The target is the hemerythrin-like domain-containing protein of Rubricoccus marinus.

Target sequence: MRGGMGEDMDTIHALLADHQAIERRVVDRSDGVETWTESDDPEVAARIREHVRQMDARLEDGRPIRRWDPLFAEIFEHADAITMEIEDTERGVRVVETSNDPYVVRLIQQHAHRAVSEFVDRGMDRAHEPTPLPEGY

Starting nanobody (VHH), numbered sequentially like the target: QVQLQESGGGLVQPGGSLRLSCAASGSNVIIYYMGWYRQAPGKQRELVAAISSSGSTNYADSVKGRFTISRDNAKNTVYLQMNSLKPEDTAVYYCTAGDGSTWQFYWGQGTQVTVSS

Modelled complex:
């Protein structure tokens, strides 16, 4: 089935190629994070929605990505403790990620700020760099 | 783990053509994404063309209609046909690929393309 690794990888690569068309806002919560990831380009907006749902499915199924990246490896070890709520917007997606475990909240916030926001800012050049675990984690 | 080998660069006059090739190799390699970026002196590396495992393509506006990306999945090889070359196309061209088994992105060593009379 083509909905597995290959399709998810193609979507990630397309977004990294178009990273300059992506706008992002991150708001920390005491229990997680709320994010908006959006674009004025309808094709980019559609890929953002698709990507977020691909990652939600992987988190639910325990199918990790970027296992070589310390932050991503640790997130997938705690997948059961993460709740993701996804809402489409006209220009992309709003996501609320939460956890009852305060250590997992730190992983969620680190991911939003030090991984995804940096991928949006720097594109492919950032993608090959690891993401550190939160300080003191 | 994944090695990318570019070939086909060189010196060409304006209006000329070049064909770049990039072969990916490594044990248990499944390559889902392949593409070409370029970097001119003093500039940031920029996308030229990319092709997904399903064959969907993406091109920088500056090369649309002049460059064509294609791939041979059996050989894990991507090609960039560059027609109607201009001096502003002068750069080091880098192959890139995404490895499905590790979700790692790789860069080649680069091949120089010089468009000059």
């Amino acid at each position: 089935m083509r909905g597995g690794m290959g399709e998810d990888m193609d979507t990630i690569h397309a977004l990294l190629a178009d990273h300059q068309a992506i706008e992002r806002r991150v708001v920390d919560r005491s229990d997680g994070v709320e994010t908006w990831t959006e674009s004025d380009d309808p094709e980019v907006a559609a890929r953002i929605r698709e990507h977020v749902r691909q990652m939600d499915a992987r988190l639910e199924d325990g199918r990790p990505i970027r296992r070589w990246d310390p932050l991503f490896a640790e997130i997938f070890e705690h997948a059961d403790a993460i709740t993701m709520e996804i809402e489409d917007t006209e220009r992309g997606v709003r996501v609320v990620e939460t956890s009852n475990d305060p250590y997992v909240v730190r992983l969620i916030q680190q991911h939003a700020h030090r991984a995804v926001s940096e991928f949006v800012d720097r594109g492919m050049d950032r993608a090959h760099e690891p993401t550190p675990l939160p300080e003191g984690y | 783990q994944v090695q990318l080998q570019e070939s086909g660069g060189g010196l060409v006059q304006p209006g000329g053509s070049l064909r770049l090739s990039c072969a990916a190799s490594g044990s248990n390699v499944i390559i889902y994404y392949m593409g070409w970026y370029r970097q001119a002196p003093g500039k940031q590396r920029e996308l030229v063309a990319a092709i997904s495992s399903s064959g969907s393509t993406n091109y920088a506006d500056s090369v649309k209609g002049r460059f064509t990306i294609s791939r041979d999945n059996a050989k894990n090889t991507v090609y960039l046909q560059m027609n109607s070359l201009k001096p502003e196309d002068t750069a080091v061209y880098y192959c890139t690929a995404g490895d499905g088994s590790t979700w790692q992105f790789y860069w080649g060593q680069g091949t120089q393309v010089t468009v000059s009379s």

All structures and effects on binding described here are computed, and none has been checked by experiment.

## Round 1: Thr102 and Phe105

Two mutations enter the binder's CDR3, Thr102 to Met and Phe105 to Val. Thr102 makes a backbone hydrogen bond to target Trp68, while Phe105 rests against the target's helical residues Met9, His13, Leu16, Met124 and Ala127. Predicted binding is much weaker, and the variant has no reliable placement on the target. Valine probably cannot fill the ring's largely nonpolar seat, although the methionine may share the blame.

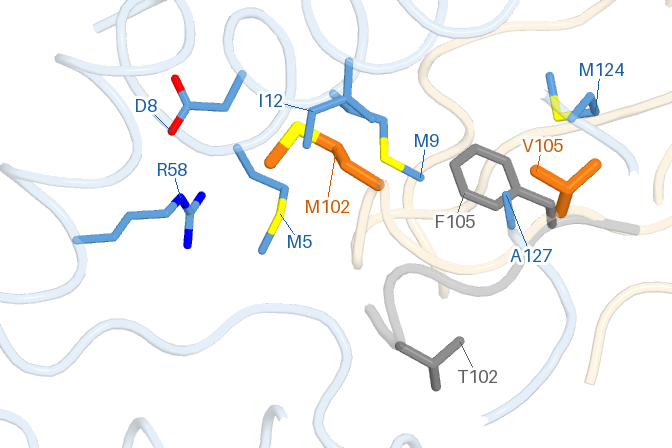
Phe105 to Val and Thr102 to Met, overlaid on the earlier pose near target Met9, Ile12 and Met124, with old side chains gray, new ones orange and target residues blue. Here and below, any dashes link polar atoms that lie close in one sampled model; some don't hold up in repeat predictions, and the text doesn't count them.

## Round 2: Tyr33, Ser54 and Phe105

The starting design now receives Tyr33 to His in CDR1, Ser54 to Thr in CDR2 and Phe105 to Leu. Tyr33 lies against target His13, Ser54 grazes target Asp10, and Phe105 occupies its helical seat. The modelled interface deteriorates sharply, leaving no dependable pose. Both aromatic neighbours of His13 have shrunk, a plausible cause, but the three effects cannot be separated.

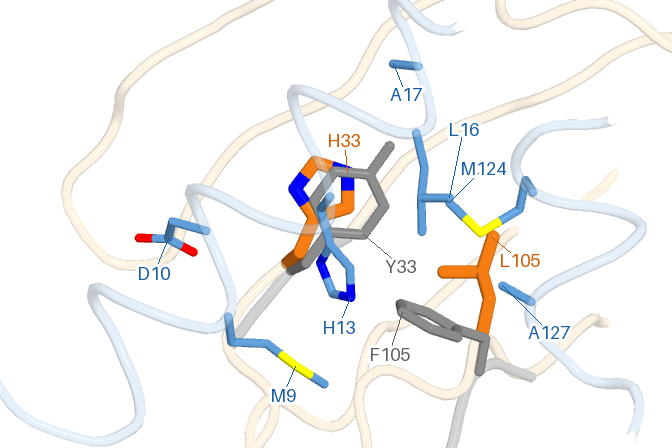
Phe105 to Leu and Tyr33 to His, overlaid on the earlier pose near target His13, Leu16 and Met124.

## Round 3: Gln104

Gln104 to Leu alters a CDR3 residue that leans on Trp68 in a target loop. This single mutation is predicted to diminish binding greatly, and the binding mode becomes uncertain. Leucine might seem a natural partner for tryptophan, but the position may need an unbranched stem that lies along the ring and ends in a polar group.

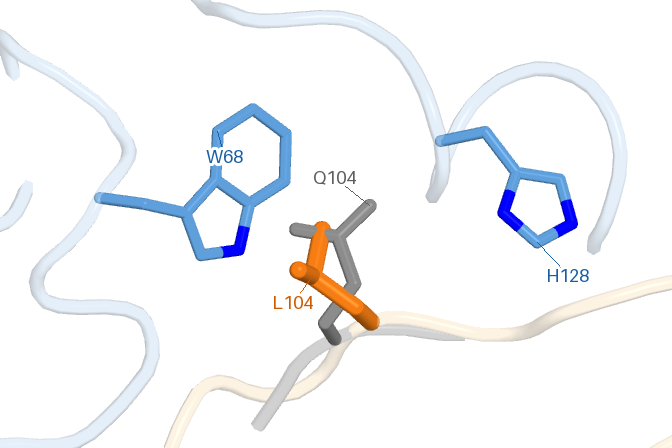
Gln104 to Leu, with target Trp68 and His128.

## Round 4: Ser53

In CDR2, Ser53 to Asn replaces a hydrogen-bond partner of target Asp10. Predicted binding is improved, and the variant becomes the running best. Asn53 has no lasting contact with the target, and binder Trp103 loses both its packing on target Met5 and its backbone hydrogen bond to Trp68. These losses do not explain the gain, though they suggest that the serine's bond is dispensable.

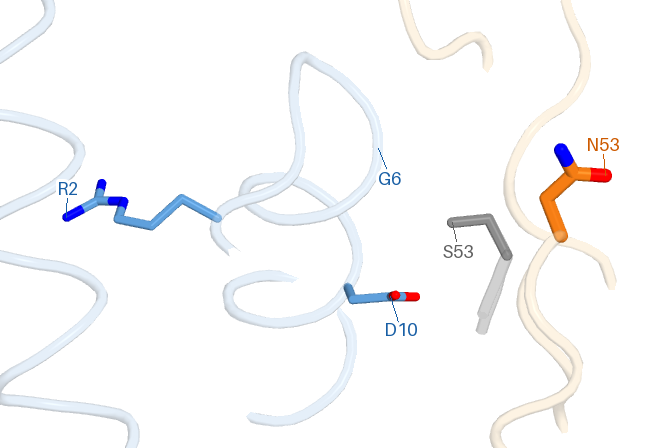
Ser53 to Asn, with target Arg2, Gly6 and Asp10.

## Round 5: Ala50

Ala50 to Leu enlarges a CDR2 residue that only brushes target His13. Against the running best, predicted binding is greatly reduced, and no convincing complex emerges. A light contact need not mean spare room: leucine probably crowds the target helix or the binder's own side chains.

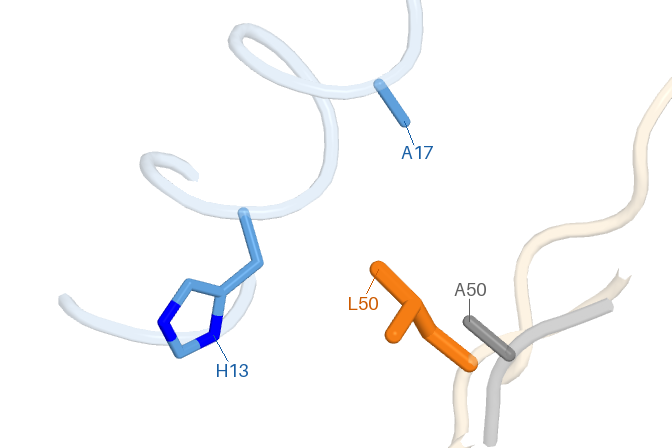
Ala50 to Leu, with target His13 and Ala17.

## Round 6: Tyr106

Tyr106 to Trp exchanges aromatic rings at a CDR3 position with no persistent target contact. Predicted binding is essentially unchanged, so the running best keeps its tyrosine. Trp106 also stays clear of the target, which is presumably why the larger ring adds nothing.

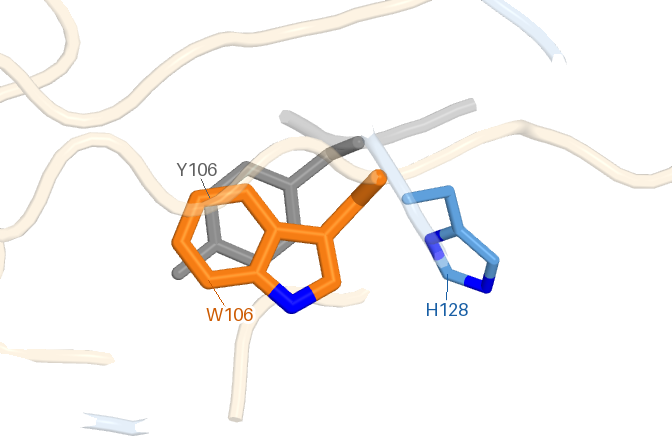
Tyr106 to Trp, with target His128.

## Round 7: Tyr106 again

Tyr106 to Ile puts a branched aliphatic side chain at the same noncontacting position. The modelled interface deteriorates markedly. Ile106 skims target His128 and binder Phe105 picks up packing on His13, but Phe105 loses target Ala127, Trp103 loses target Met55, and Thr102 loses its main-chain hydrogen bond with target Arg66. Since tyrosine and tryptophan both serve, an aromatic ring here may hold CDR3 in shape.

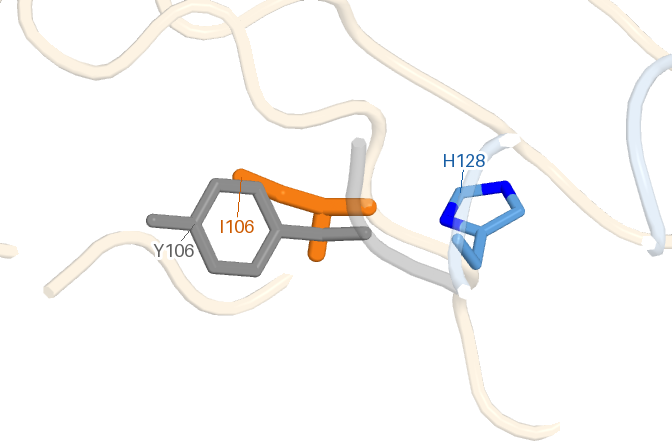
Tyr106 to Ile, with target His128.

## Round 8: Ser52, Gly98 and Trp103

This round combines Ser52 to Arg in CDR2 with Gly98 to Arg and Trp103 to Leu in CDR3. Ser52 and Gly98 lightly touch target Asp10 and Met9, respectively, while Trp103 nestles among target Asp8, Met9, Ile12, Met55, Ile65 and Arg66. Predicted binding is far weaker, with no trustworthy pose. Leucine would probably underfill the indole's pocket between helices and loop, but either bulky arginine could also interfere.

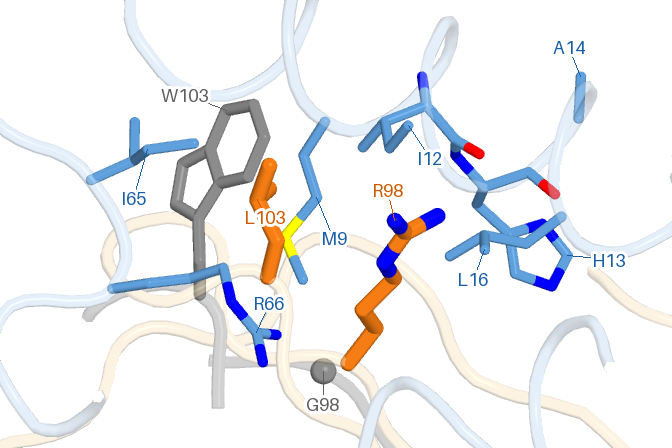
Trp103 to Leu and Gly98 to Arg, overlaid on the earlier pose near target Met9, Ile12, His13 and Ile65.

## Round 9: Tyr33

Tyr33 to Asn replaces a residue that, in the running best, both packs against target His13 and hydrogen-bonds to it. The mutation is predicted to diminish binding severely, and the nanobody finds no well-defined position. Asparagine can form hydrogen bonds, but it likely lacks the reach and flat surface that suit tyrosine to the histidine.

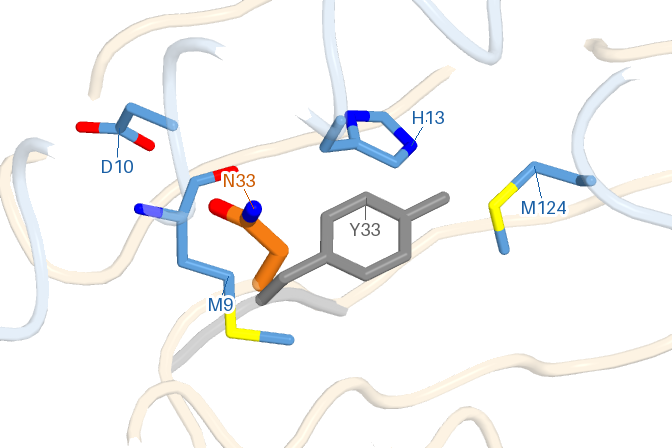
Tyr33 to Asn, overlaid on the earlier pose near target Asp10 and His13.

## Round 10: Gly98

Gly98 to Ser adds a small side chain where CDR3 just meets target Met9. The modelled interface improves, and the serine joins Asn53 in the running best. Ser98 hydrogen-bonds to target His13. Binder Thr96 gains packing on target Met124, and Phe105 trades target Met9 for His13. The hydroxyl seems small enough to fit while giving the histidine a polar partner.

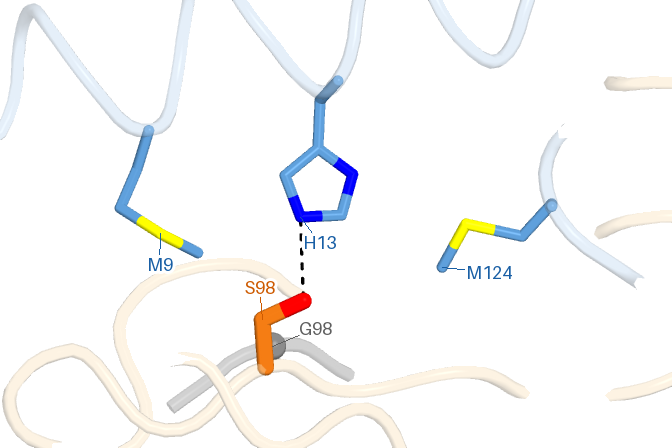
Gly98 to Ser, with target Met9, His13 and Met124.

## Round 11: Thr102 and Phe105

Thr102 to Glu is paired with Phe105 to Leu. Thr102 makes backbone hydrogen bonds to target Arg66 and Trp68, and Phe105 contacts target His13, Leu16, Met124, Ala127 and His128. Predicted binding is drastically reduced, and the pose cannot be resolved with confidence. Every variant lacking the Phe105 ring has fared badly, which implicates its loss, although each also carries other mutations.

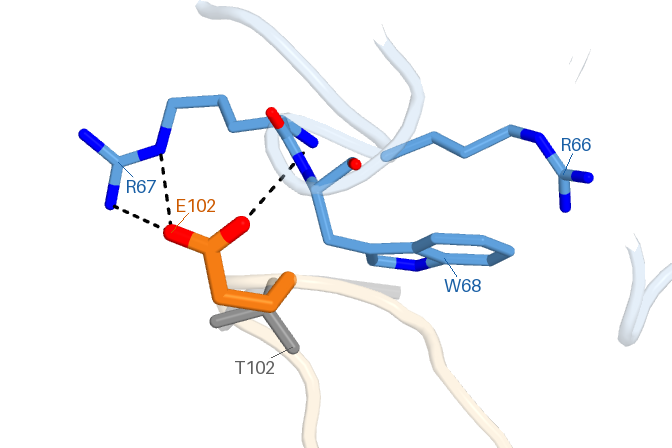
Thr102 to Glu, with target Arg66, Arg67 and Trp68.

## Round 12: Asn53 and Gln104

Asn53 to Leu changes a residue with no regular target contact, and Gln104 to Arg changes one that rests on target Trp68. Predicted binding is stronger, and both are carried forward. Leu53 remains off the target, Arg104 keeps the Trp68 contact, and binder Tyr32 loses a hydrogen bond to the backbone of target Gly6. Arginine shares glutamine's unbranched stem and polar tip and could add a cation–π attraction, but neither mutation can be credited alone.

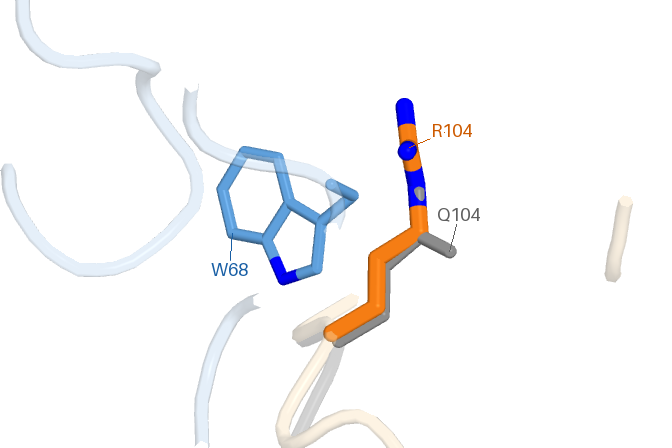
Gln104 to Arg, with target Trp68.

## Round 13: Ser98 and Ser101

Ser98 to Pro and Ser101 to Arg both fall in CDR3, where Ser98 hydrogen-bonds to target His13 and Ser101 grazes target Pro64. The modelled interface deteriorates badly and has no settled arrangement. Proline removes the hydroxyl and constrains the backbone, while arginine brings positive charge toward an arginine-rich target loop. Either could be responsible.

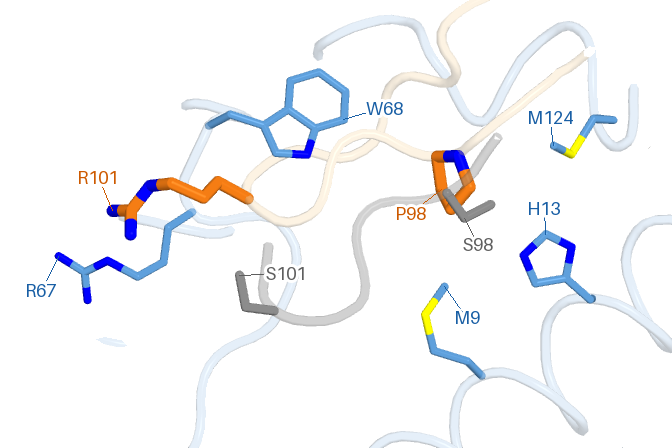
Ser98 to Pro and Ser101 to Arg, overlaid on the earlier pose near target His13, Arg67 and Trp68.

## Round 14: Ala50, Ser52 and Asp99

The mutations are Ala50 to Gly, Ser52 to Val and, in CDR3, Asp99 to Glu. Ala50 now has no stable target contact, while Ser52 and Asp99 brush target Asp10 and Met9, respectively. Together they are predicted to diminish binding substantially, and no credible pose remains. A branched, nonpolar valine may sit poorly beside the Asp10 carboxylate, though this round cannot single it out.

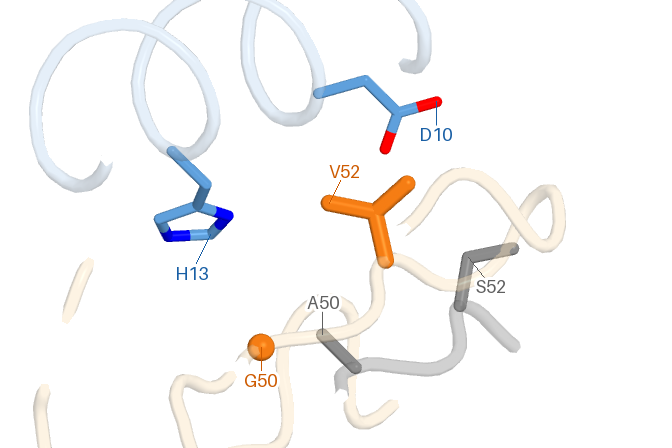
Ser52 to Val and Ala50 to Gly, with target Asp10 and His13.

## Round 15: Thr96

Thr96 to Val swaps a hydroxyl for a methyl at the base of CDR3, where the threonine packs on target Met124. Predicted binding is much weaker. Val96 scarcely reaches Met124, binder Tyr32 loses a hydrogen bond to target Asp10, and Trp103 exchanges target Met55 for Arg58. Because valine and threonine are so alike in shape, the hydroxyl may help to position the loop.

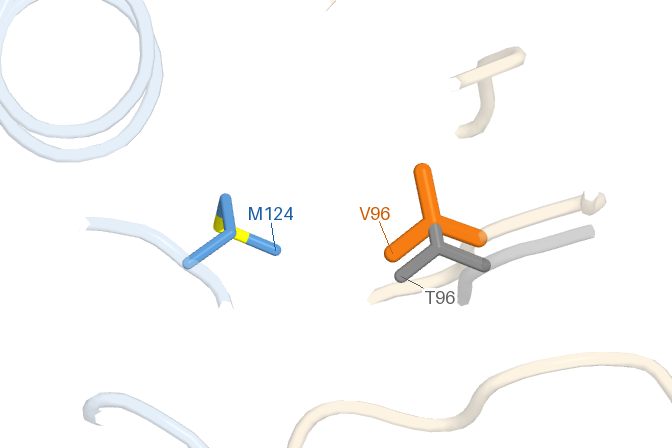
Thr96 to Val, with target Met124.

## Round 16: Tyr33

Tyr33 to Asp replaces a ring that now packs on target Asp10 and His13 and hydrogen-bonds to Asp10. Predicted binding is heavily reduced, with the nanobody's placement left in doubt. Repulsion from Asp10 may contribute, but neutral asparagine also fares poorly here, so losing the large ring is the likelier common cause.

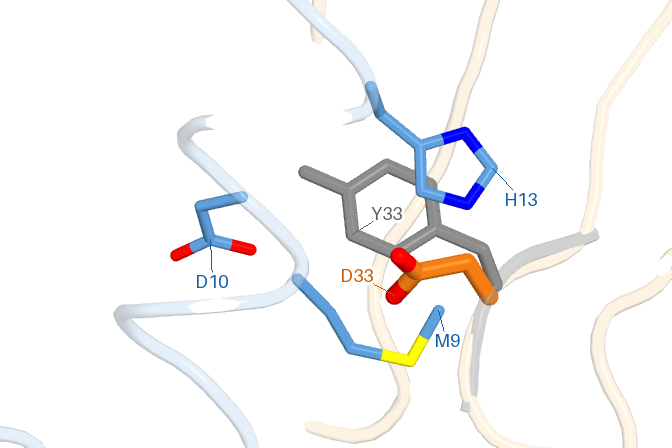
Tyr33 to Asp, overlaid on the earlier pose near target Met9, Asp10 and His13.

## Round 17: Tyr32, Ala50 and Asp99

Tyr32 to Asp in CDR1 accompanies Ala50 to Gly and Asp99 to Glu. Tyr32 packs on target Gly6 and Met9 and hydrogen-bonds to Asp10, Ala50 stays off the target, and Asp99 skims target Met9. The combination is predicted to boost binding and becomes the running best.

Asp32 only brushes Gly6 and Met9, Gly50 has no lasting contact, Glu99 still skims Met9, and binder Trp107 loses a hydrogen bond to target His128. The contacts leave the gain unexplained. Tolerance of Gly50 and Glu99 here does, however, strengthen the suspicion against Val52 in round 14.

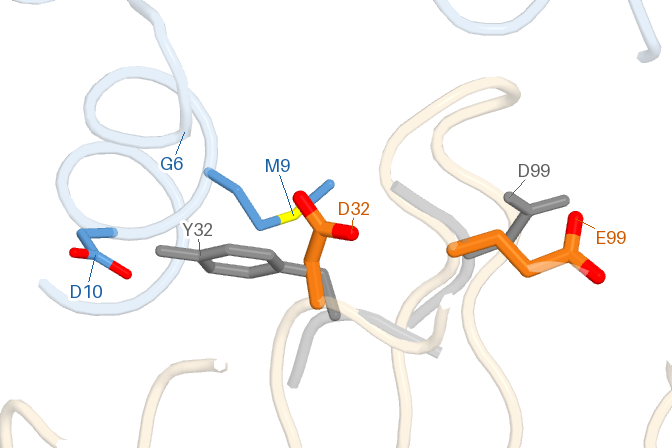
Tyr32 to Asp and Asp99 to Glu, with target Gly6, Met9 and Asp10.

## What the predictions favor

The best design overall comes from round 17 and differs from the start by Tyr32 to Asp, Ala50 to Gly, Ser53 to Leu, Gly98 to Ser, Asp99 to Glu and Gln104 to Arg. Its predicted binding is far stronger than the starting design's, and its interface is modelled with confidence.

Final sequence: QVQLQESGGGLVQPGGSLRLSCAASGSNVIIDYMGWYRQAPGKQRELVAGISLSGSTNYADSVKGRFTISRDNAKNTVYLQMNSLKPEDTAVYYCTASEGSTWRFYWGQGTQVTVSS

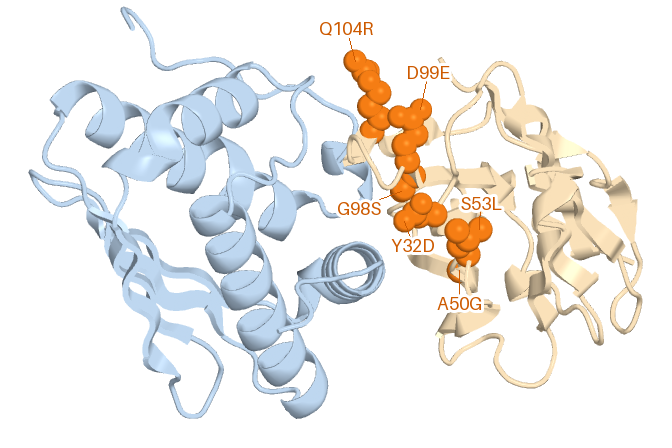
The whole final complex, with the target pale blue, the binder pale orange and side chains that differ from the start as orange spheres.

The predictions favor large aromatic side chains at the core of the interface. Binder Trp103 fills the pocket around target Met9, Ile12, Met55 and Ile65, Phe105 spans target His13, Leu16, Met124, Ala127 and His128, and Tyr33 covers His13. Of these, only Tyr33 is tested by single mutations.

Around them, the models favor small hydroxyl-bearing binder residues: Ser98 bonding to target His13 and Thr96 against target Met124. The target's Arg66 to Trp68 loop is held by backbone hydrogen bonds from binder Thr102 and Trp103, with a long, polar-tipped residue at binder position 104 lying on Trp68. The binder framework completes the surface, with Tyr37 and Trp107 on target Met124, Leu47 on Ala17, Gln44 hydrogen-bonded to Gln20 and Arg45 in a salt bridge with Asp125.

In the binder, the predictions argue against shrinking the core rings, adding bulk at position 50, and placing valine at 96, leucine at 104 or isoleucine in place of the aromatic at 106. Less certainly, they also disfavor replacing Ser52. Positions 32, 53 and 99 appear more forgiving, even where a mutation gives up a hydrogen bond to the target.